# Editing an antibody Fv against a Rop family protein

The target is a bacterial Rop family plasmid primer RNA-binding protein: METEDTKAKLKKLNAQATGLKMDLHDLAEDLPTGWERIREVAEKTYQAYHDLDALRKQMAEADG

The starting Fv, numbered sequentially along each chain: VH: EVKLEESGGGLVQPGGSMKLSCAASGFTFSDARMNWVRQSPEKGLEWVAEIRTKEDNYAIYYAESVKERFTILRDDSKSSVYLQMNSLRAEDTGIYYCSRNPYNPDTGDYNILDVWGAGTTVTVSS VL: DIQMTQSPTSLSASVGETVTITCRTSENIEEMLTWYQQKQGKSPQVLVYNADILEDGVPSRFSGSGSGTQYSLKINSLQPEDFGTYYCQHLYGTPYTFGGGTKLEIK

Here is the predicted structure of the unmutated complex.
Amino acid sequence: METEDTKAKLKKLNAQATGLKMDLHDLAEDLPTGWERIREVAEKTYQAYHDLDALRKQMAEADG
Amino acid sequence: EVKLEESGGGLVQPGGSMKLSCAASGFTFSDARMNWVRQSPEKGLEWVAEIRTKEDNYAIYYAESVKERFTILRDDSKSSVYLQMNSLRAEDTGIYYCSRNPYNPDTGDYNILDVWGAGTTVTVSS
Amino acid sequence: DIQMTQSPTSLSASVGETVTITCRTSENIEEMLTWYQQKQGKSPQVLVYNADILEDGVPSRFSGSGSGTQYSLKINSLQPEDFGTYYCQHLYGTPYTFGGGTKLEIK
């Protein structure tokens, strides 16, 4: 069903976003080492949370 | 077949030094984050250190209990990770496991220590 | 550091019973939790990762659940080969701390 496929997609996006959040956190803890990667990691993290938020809004609209 | 094999353990006096090795095969070693985990009857399982990949500028993280005494190293050309242990204490006695973290943020792979070696025993005793 | 509180510390149960082991965390770990089984003399083996995903080759009588700060491993219809020690671990940023373990003895 579309709802079960959407739940599986949400689970994967959430795991990806959480992993990137923790990569960003760990990068910050190691600064100044790795400062060259700040923009790259932040952009990936932003995109993951943007996609996660979009999917959650889509699911809330379908429930409504 | 993904395989990890630790070596280099043995008996050492307090204050001494020892270097552990872990040889890897069956996967693209340079893409994997590599970890050491140790085990003792008193403390159970205890994560020790992680060394990350070239993409992560080889970032290294240690448990507080071993920081400044242990050094994790990798040699991607030999598909190997090492643990240099200095200023050893009785509390460092245990079985040391090497483990792989296949995490890749680009593909959505999970953070997991999915493959473990059989371990190598370190005994720190007078 | 995220504290991992595993209970019970030890457990005796009969073949055929259902048992549940819990792992509580001091912070939300967003389901980044792995359950391991360790048989005596062997390295740990993954049972469940990301809180509820069963590792390939693990019997379906094992299942994981939970979210936030509370997680459980359930073993239905306990078998003699399930004797051993069980550990939880979070992988929500370093340090990747483990629970204290649960020793499961079969009556």
């Amino acid at each position: 069903m579309e709802t079960e496929d959407t739940k599986a997609k949400l689970k994967k996006l959430n795991a990806q976003a959480t992993g990137l959040k923790m990569d960003l956190h760990d990068l910050a803890e190691d600064l100044p080492t790795g400062w060259e990667r700040i923009r790259e990691v932040a952009e990936k993290t932003y995109q993951a949370y943007h996609d996660l938020d979009a999917l959650r809004k889509q699911m809330a609209e379908a429930d409504g | 077949e993904v395989k990890l094999e630790e070596s280099g353990g043995g008996l050492v006096q307090p204050g001494g030094s020892m270097k552990l090795s872990c040889a890897a095969s069956g996967f693209t070693f340079s893409d994997a984050r590599m970890n050491w985990v140790r085990q003792s009857p008193e403390k159970g399982l205890e994560w020790v250190a992680e060394i990350r990949t070239k993409e992560d500028n080889y970032a290294i993280y240690y448990a507080e209990s071993v920081k400044e005494r242990f050094t994790i190293l990798r040699d991607d050309s030999k598909s190997s990770v090492y643990l240099q242990m200095n200023s050893l204490r009785a509390e460092d006695t245990g079985i040391y496991y090497c483990s792989r973290n296949p995490y890749n943020p680009d593909t959505g792979d999970y953070n997991i220590l999915d493959v473990w070696g059989a371990g190598t025993t370190v005994t720190v005793s007078s | 550091d995220i504290q991992m509180t595993q209970s019970p510390t030890s457990l005796s149960a009969s073949v055929g019973e259902t048992v549940t082991i819990t792992c509580r965390t001091s912070e939300n770990i967003e389901e980044m939790l792995t359950w391991y089984q360790q048989k005596q003399g062997k390295s740990p083996q993954v049972l469940v990762y990301n809180a509820d995903i069963l590792e390939d080759g693990v019997p379906s009588r094992f299942s994981g659940s939970g979210s936030g700060t509370q997680y459980s491993l359930k073993i239905n219809s306990l078998q003699p080969e399930d004797f051993g020690t069980y550990y939880c671990q979070h992988l929500y940023g370093t340090p990747y701390t483990f629970g204290g373990g649960t020793k499961l003895e079969i009556k």

Every structure and effect here comes from comparing computed models, and none has been measured.

## Light Asp52→Gly

Should I expect light Asp52→Gly to boost binding?

Result: No, expect a decline from the starting design, which remains the baseline. Light Asp52, in CDR-L2, forms a salt bridge with target Lys11. Glycine has no side chain and keeps no steady contact, so the missing charge pair is the likely cost.

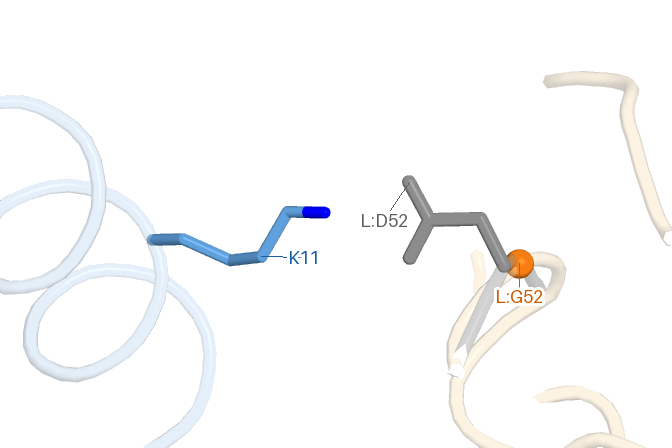
Light Asp52→Gly beside target Lys11, with the old side chain in gray, the new residue in orange and the target in blue. Here and below, any dashes link polar atoms that lie close in one sampled model; the description keeps to bonds found in a majority of the models.

## Light Glu31→Tyr

Please excuse the basic question, but what does light Glu31→Tyr do to affinity for the target?

Result: It leaves predicted affinity about the same, and the baseline stands. Both glutamate and tyrosine at this CDR-L1 position merely graze target Asn14. So peripheral a residue apparently gains little from either a charge or a ring.

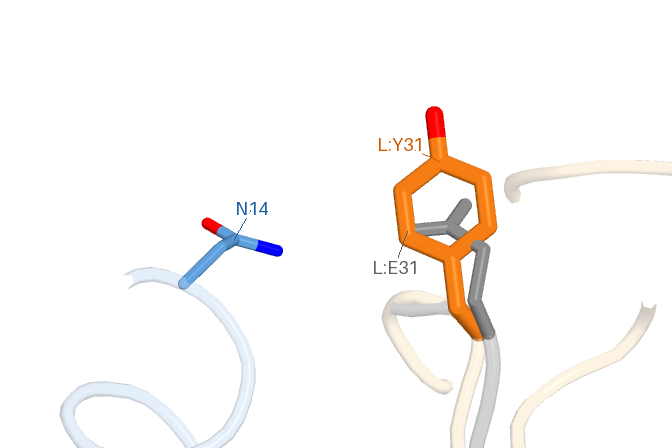
Light Glu31→Tyr near target Asn14.

## Heavy Asn57→Thr

True or false: heavy Asn57→Thr would boost the binder's affinity for the target.

Result: False; predicted affinity stays level, and the edit is not kept. Threonine rests against target Arg37 as asparagine does, suggesting that either small polar residue serves this CDR-H2 site. Light Tyr92 also gains packing against target Lys21, without evident benefit.

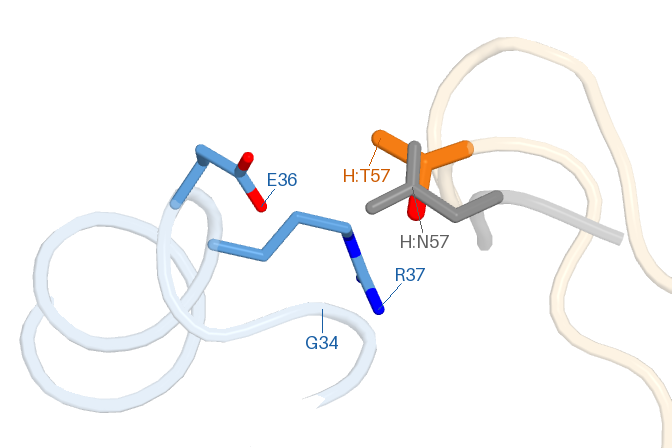
Heavy Asn57→Thr with target Gly34, Glu36 and Arg37.

## Heavy Arg33→Asn

Does heavy Arg33→Asn make the binder–target association less stable?

Result: No, modelled stability is about the same, and the baseline is unchanged. Heavy Arg33, in CDR-H1, pairs with target Asp23, while asparagine makes no lasting contact. The salt bridge from heavy Arg52 to target Asp26 and the hydrogen bond from light Glu30 to target Thr18 also go. Heavy Glu55 no longer sits close to like-charged target Glu40, which may offset these losses.

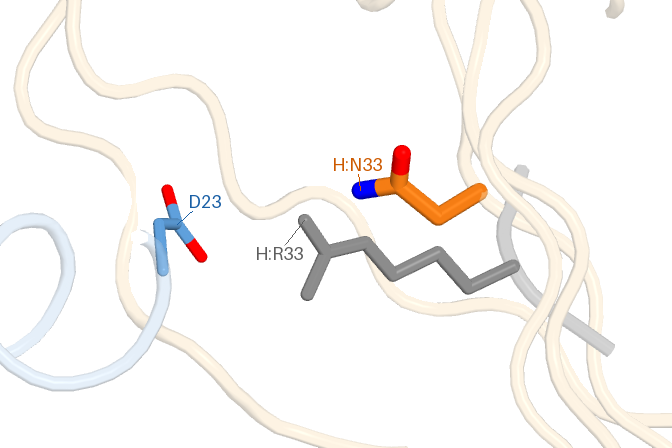
Heavy Arg33→Asn beside target Asp23.

## Heavy Arg33→Tyr

Is binding lost with heavy Arg33→Tyr?

Result: Yes, predicted binding declines sharply, so arginine stays. The model can no longer place the Fv on the target with confidence. Losing the salt bridge to target Asp23 is unlikely to be the whole reason, since asparagine loses it harmlessly. The bulky, rigid ring may simply not fit.

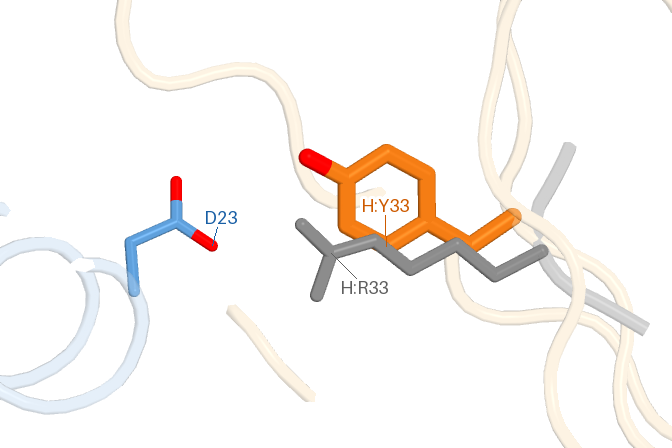
Heavy Arg33→Tyr beside target Asp23.

## Heavy Arg33→His, Arg52→Tyr and Tyr110→Gln

In terms of binding, is the variant with heavy Arg33→His, Arg52→Tyr and Tyr110→Gln an improvement or a regression over the baseline?

Result: A large predicted regression, and none of the edits is kept. In the baseline, both arginines pair with target Asp23, heavy Arg52 also reaches target Asp26, and heavy Tyr110 in CDR-H3 lies against target Ala15. The variant has no reliable bound arrangement. Stripping positive charge from opposite this acidic patch is a plausible cause, though the edits cannot be judged separately.

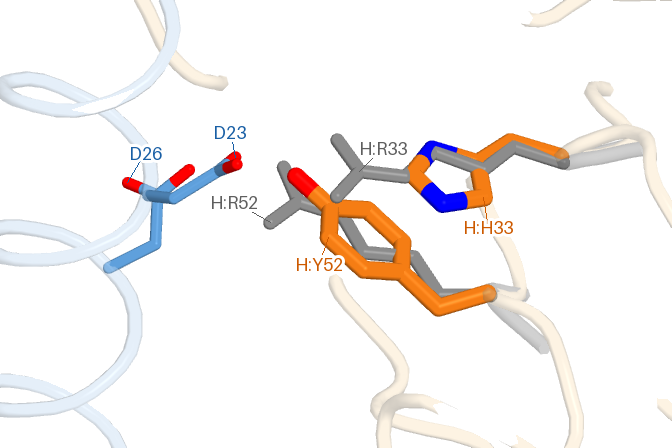
Heavy Arg52→Tyr and Arg33→His with target Asp23 and Asp26, the variant laid onto the earlier design's pose.

## Light Tyr92→Lys

Should I expect light Tyr92→Lys to strengthen binding?

Result: No, expect weaker binding; the baseline holds. Light Tyr92, in CDR-L3, packs against target Thr18 and Met22 and hydrogen-bonds to target Lys21. With lysine, the binder's placement becomes uncertain. Lysine probably covers this surface less well than a flat ring, and could be repelled by target Lys21.

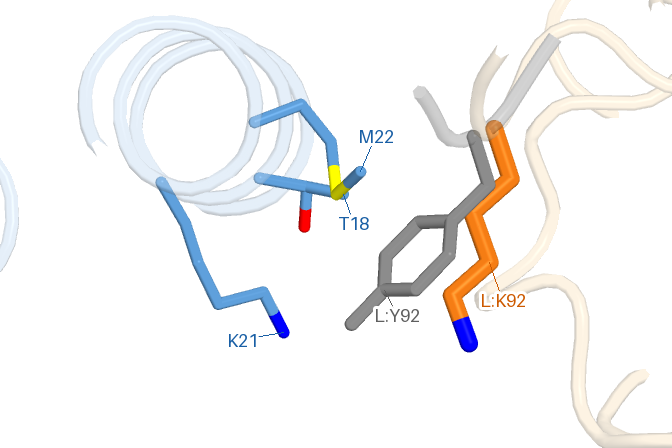
Light Tyr92→Lys with target Thr18, Lys21 and Met22.

## Heavy Glu55→Gln, light Glu30→Asn and light Glu31→Thr

What do heavy Glu55→Gln, light Glu30→Asn and light Glu31→Thr together do to affinity?

Result: They leave computed affinity much as it is and are not carried forward. Heavy Glu55, in CDR-H2, has a backbone hydrogen bond to target Arg37 and a salt bridge to target Lys44, but lies near target Glu40. Glutamine only brushes the latter two.

Light Asn30 gives up the glutamate's salt bridge to target Lys21 and its packing and hydrogen bond with target Thr18, while light Thr31 loses a faint touch on target Asn14. These contacts may be worth little, or relief from repulsion may balance their loss.

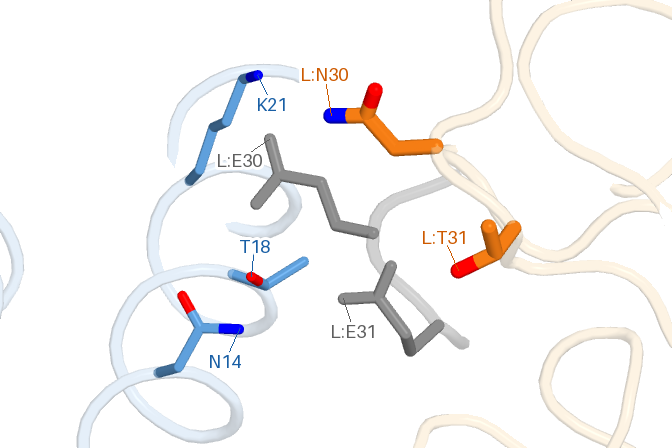
Light Glu30→Asn and Glu31→Thr with target Asn14, Thr18 and Lys21.

## Heavy Arg52→Asn, Asp56→Tyr and Asn57→Asp

True or false: heavy Arg52→Asn, Asp56→Tyr and Asn57→Asp would raise affinity.

Result: False; predicted affinity falls steeply, and the baseline stays. These CDR-H2 edits remove the charges that pair heavy Arg52 with target Asp23 and Asp26, and heavy Asp56 with target Arg37. They also put an acid where heavy Asn57 leans on target Arg37. No dependable complex emerges. Disrupted charge matching may be responsible, but no single edit can be blamed.

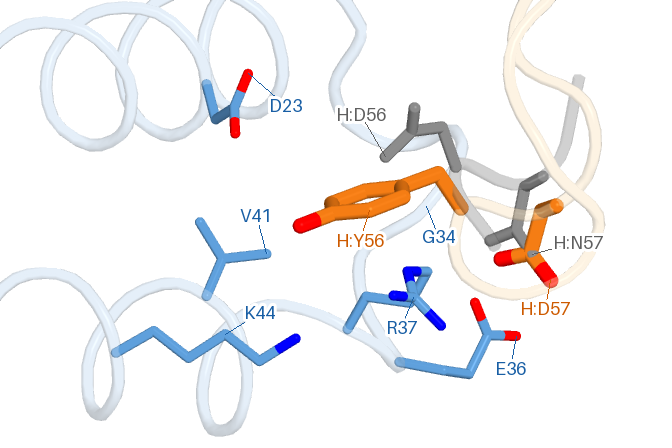
Heavy Asp56→Tyr and Asn57→Asp with target Asp23, Gly34, Glu36, Arg37, Val41 and Lys44.

## Heavy Tyr103→Ile

Does heavy Tyr103→Ile make the association less stable?

Result: Yes, the modelled association becomes less stable, so tyrosine is retained. Heavy Tyr103, in CDR-H3, packs against target Gly19 and Asp23, and hydrogen-bonds to Asp23 and the backbone of target Gly19 and Leu20. Isoleucine, shorter and without a hydroxyl, holds none of these.

Heavy Tyr110 shifts from target Ala15 to Gly19 and Asp23, apparently without making up the difference. Heavy Pro105 also loses its packing on target Leu20, and light Glu30 its hydrogen bond to target Thr18.

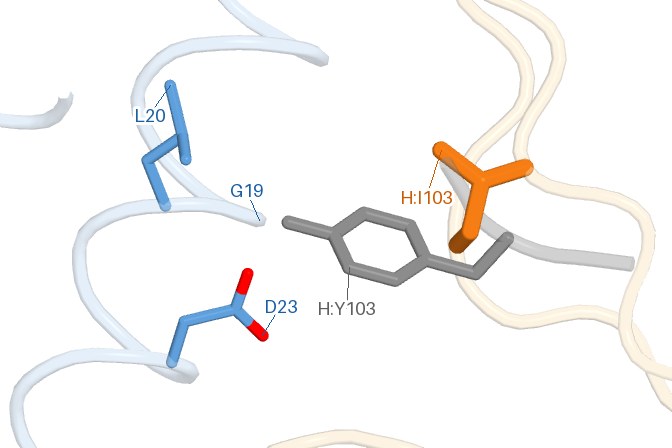
Heavy Tyr103→Ile with target Gly19, Leu20 and Asp23.

## Heavy Asp56→Glu

Is binding lost with heavy Asp56→Glu?

Result: No, the prediction is a gain, and this variant becomes the baseline. The longer acid packs against target Arg37 instead of forming a salt bridge, and comes near like-charged target Asp23. Neighboring heavy Glu55 loses both its salt bridge to target Lys44 and its unfavorable closeness to target Glu40. These contacts do not readily explain the gain.

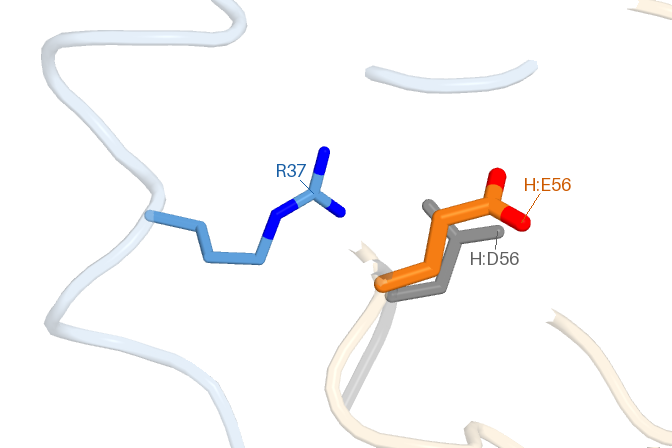
Heavy Asp56→Glu beside target Arg37.

## Heavy Arg52→Lys, heavy Pro105→Gln and light Gly93→Tyr

Is the variant with heavy Arg52→Lys, heavy Pro105→Gln and light Gly93→Tyr an improvement or a regression in binding?

Result: A predicted improvement, and all three edits enter the baseline. Heavy Lys52 pairs with target Asp23, where arginine in the preceding baseline pairs with Asp26, though it also approaches target Arg37. Heavy Gln105, in CDR-H3, trades proline's contacts with target Gln16 and Leu20 for a hydrogen bond to target Glu40 and packing against Lys44. In CDR-L3, light Tyr93 covers target Met22 and His25, where glycine scarcely reaches Met22.

Heavy Glu56 swaps packing on target Arg37 for a backbone hydrogen bond, and light Glu30 and Tyr92 lose their hydrogen bonds to the target. The added aromatic surface could help, but the credit belongs to the set.

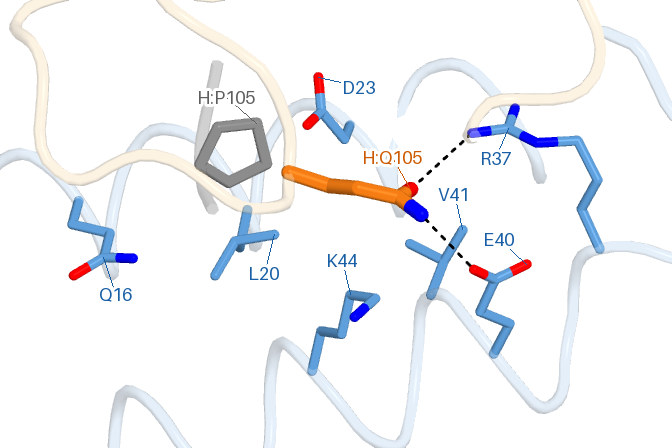
Heavy Pro105→Gln with target Gln16, Leu20, Asp23, Arg37, Glu40, Val41 and Lys44.

## Heavy Tyr103→Phe, light Asp52→Gly and light Ile53→Val

Should I expect heavy Tyr103→Phe, light Asp52→Gly and light Ile53→Val to boost binding?

Result: No, expect a drop; the baseline is kept. Phenylalanine lacks the hydroxyl and loses the tyrosine's contacts with target Gly19, Leu20 and Asp23. Both CDR-L2 edits let go of target Lys11, ending a salt bridge and packing. Heavy Asp106 also parts from target Lys44, and heavy Tyr110 from target Lys12 and Ala15. Light Asp52→Gly is unfavorable alone in the starting design, so the other edits' share is unclear.

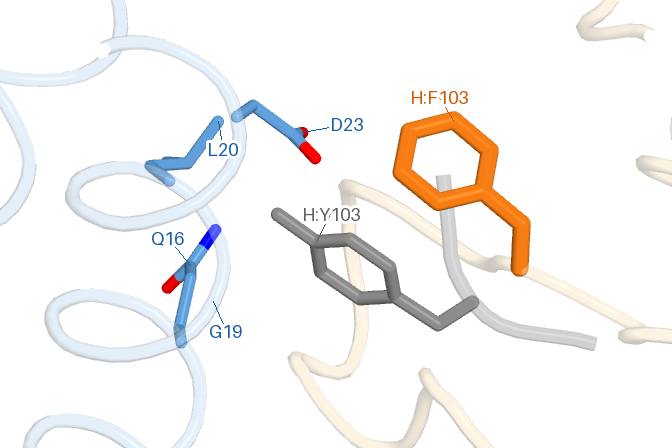
Heavy Tyr103→Phe with target Gln16, Gly19, Leu20 and Asp23.

## Heavy Asn57→Ser, heavy Gly108→Ala and light Ile53→Asp

What happens to affinity with heavy Asn57→Ser, heavy Gly108→Ala and light Ile53→Asp?

Result: Predicted affinity rises, making this variant the baseline. Heavy Ser57 still rests against target Arg37. In CDR-H3, heavy Ala108 sets its methyl against target Lys12, where glycine only skims Lys12 and Gln16. Light Asp53 replaces isoleucine's packing on target Lys11 with a salt bridge.

Heavy Gln105 gains a backbone hydrogen bond to target Gln16, while heavy Tyr103 loses its packing on target Gly19 and its hydrogen bonds to Leu20 and Asp23. Better complementarity around the target lysines may outweigh that loss, though no edit is isolated.

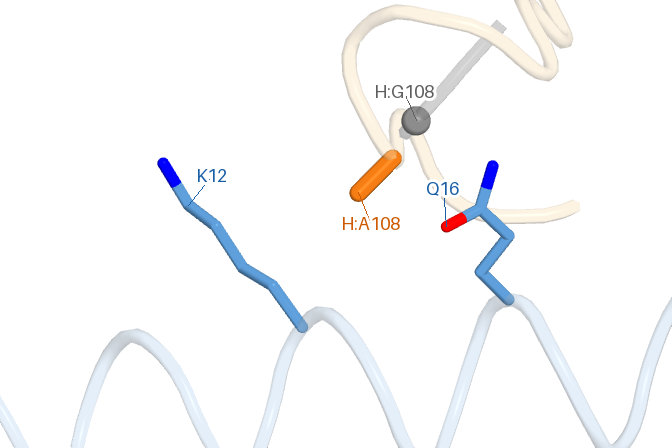
Heavy Gly108→Ala with target Lys12 and Gln16.

## Heavy Ala32→Glu, Asn111→His and Leu113→Phe

True or false: heavy Ala32→Glu, Asn111→His and Leu113→Phe would boost affinity.

Result: False; computed affinity holds about level, and the edits are dropped. Heavy positions 32 in CDR-H1 and 113 in CDR-H3 have no steady target contact before or after. Heavy His111 just reaches target Gly19 and Asp23, which asparagine does not. Heavy Glu55 regains its salt bridge to target Lys44 and heavy Asp109 packs against target Gln16, seemingly to little effect.

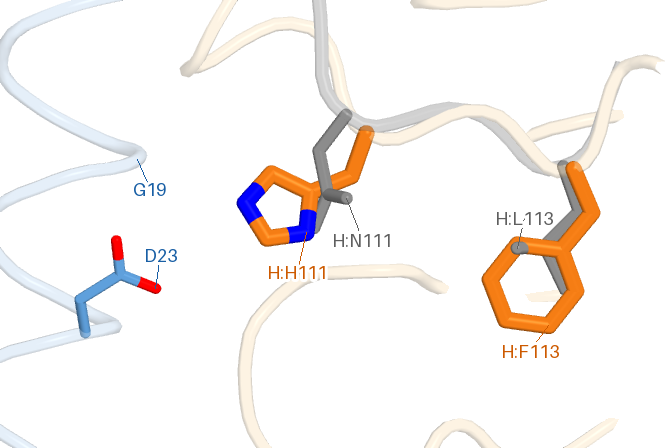
Heavy Asn111→His and Leu113→Phe with target Gly19 and Asp23.

## The best design

The best design carries heavy Arg52→Lys, Asp56→Glu, Asn57→Ser, Pro105→Gln and Gly108→Ala, with light Ile53→Asp and Gly93→Tyr. It is predicted to bind far better than the start, through a confidently modelled interface.

Its sequence is: VH: EVKLEESGGGLVQPGGSMKLSCAASGFTFSDARMNWVRQSPEKGLEWVAEIKTKEESYAIYYAESVKERFTILRDDSKSSVYLQMNSLRAEDTGIYYCSRNPYNQDTADYNILDVWGAGTTVTVSS VL: DIQMTQSPTSLSASVGETVTITCRTSENIEEMLTWYQQKQGKSPQVLVYNADDLEDGVPSRFSGSGSGTQYSLKINSLQPEDFGTYYCQHLYYTPYTFGGGTKLEIK

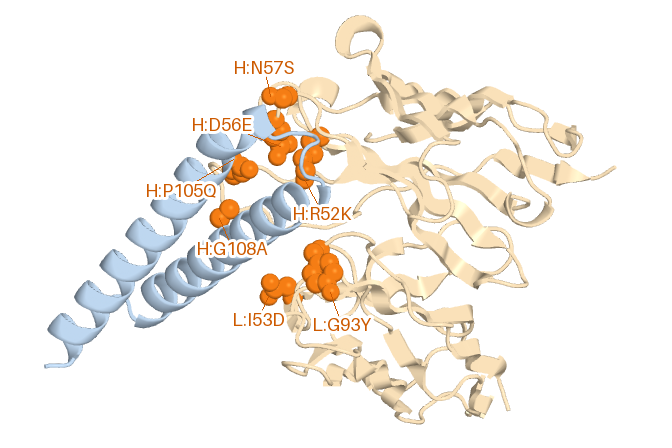
The whole final complex, with the target in pale blue, the binder in pale orange and side chains that differ from the start as orange spheres.

## What does this target want from a binder?

The predictions favor matching the charges along the target's helices. Target Lys11 takes acids at light 52 and 53, while target Asp23 takes heavy Lys52 and Arg33, although asparagine is tolerated at heavy 33. The heavy framework contributes too, with Tyr61 against target Asp26 and Asp30, and Lys67 paired with Asp30.

They also favor tyrosines at light 92 and 93 over target Thr18, Met22 and His25, with light Thr94 hydrogen-bonding to target Asp26. Near target Arg37, glutamate is preferred to aspartate at heavy 56, and a small polar residue suits heavy 57. Heavy Gln105 and Ala108 meet target Gln16 and Lys12, though their individual value is untested.

The models argue against tyrosine at heavy 33, lysine at light 92, glycine at light 52, and combinations that remove the positive charge at heavy 52. Isoleucine at heavy 103 also fares worse than tyrosine, even though the tyrosine's contacts fade in the best design.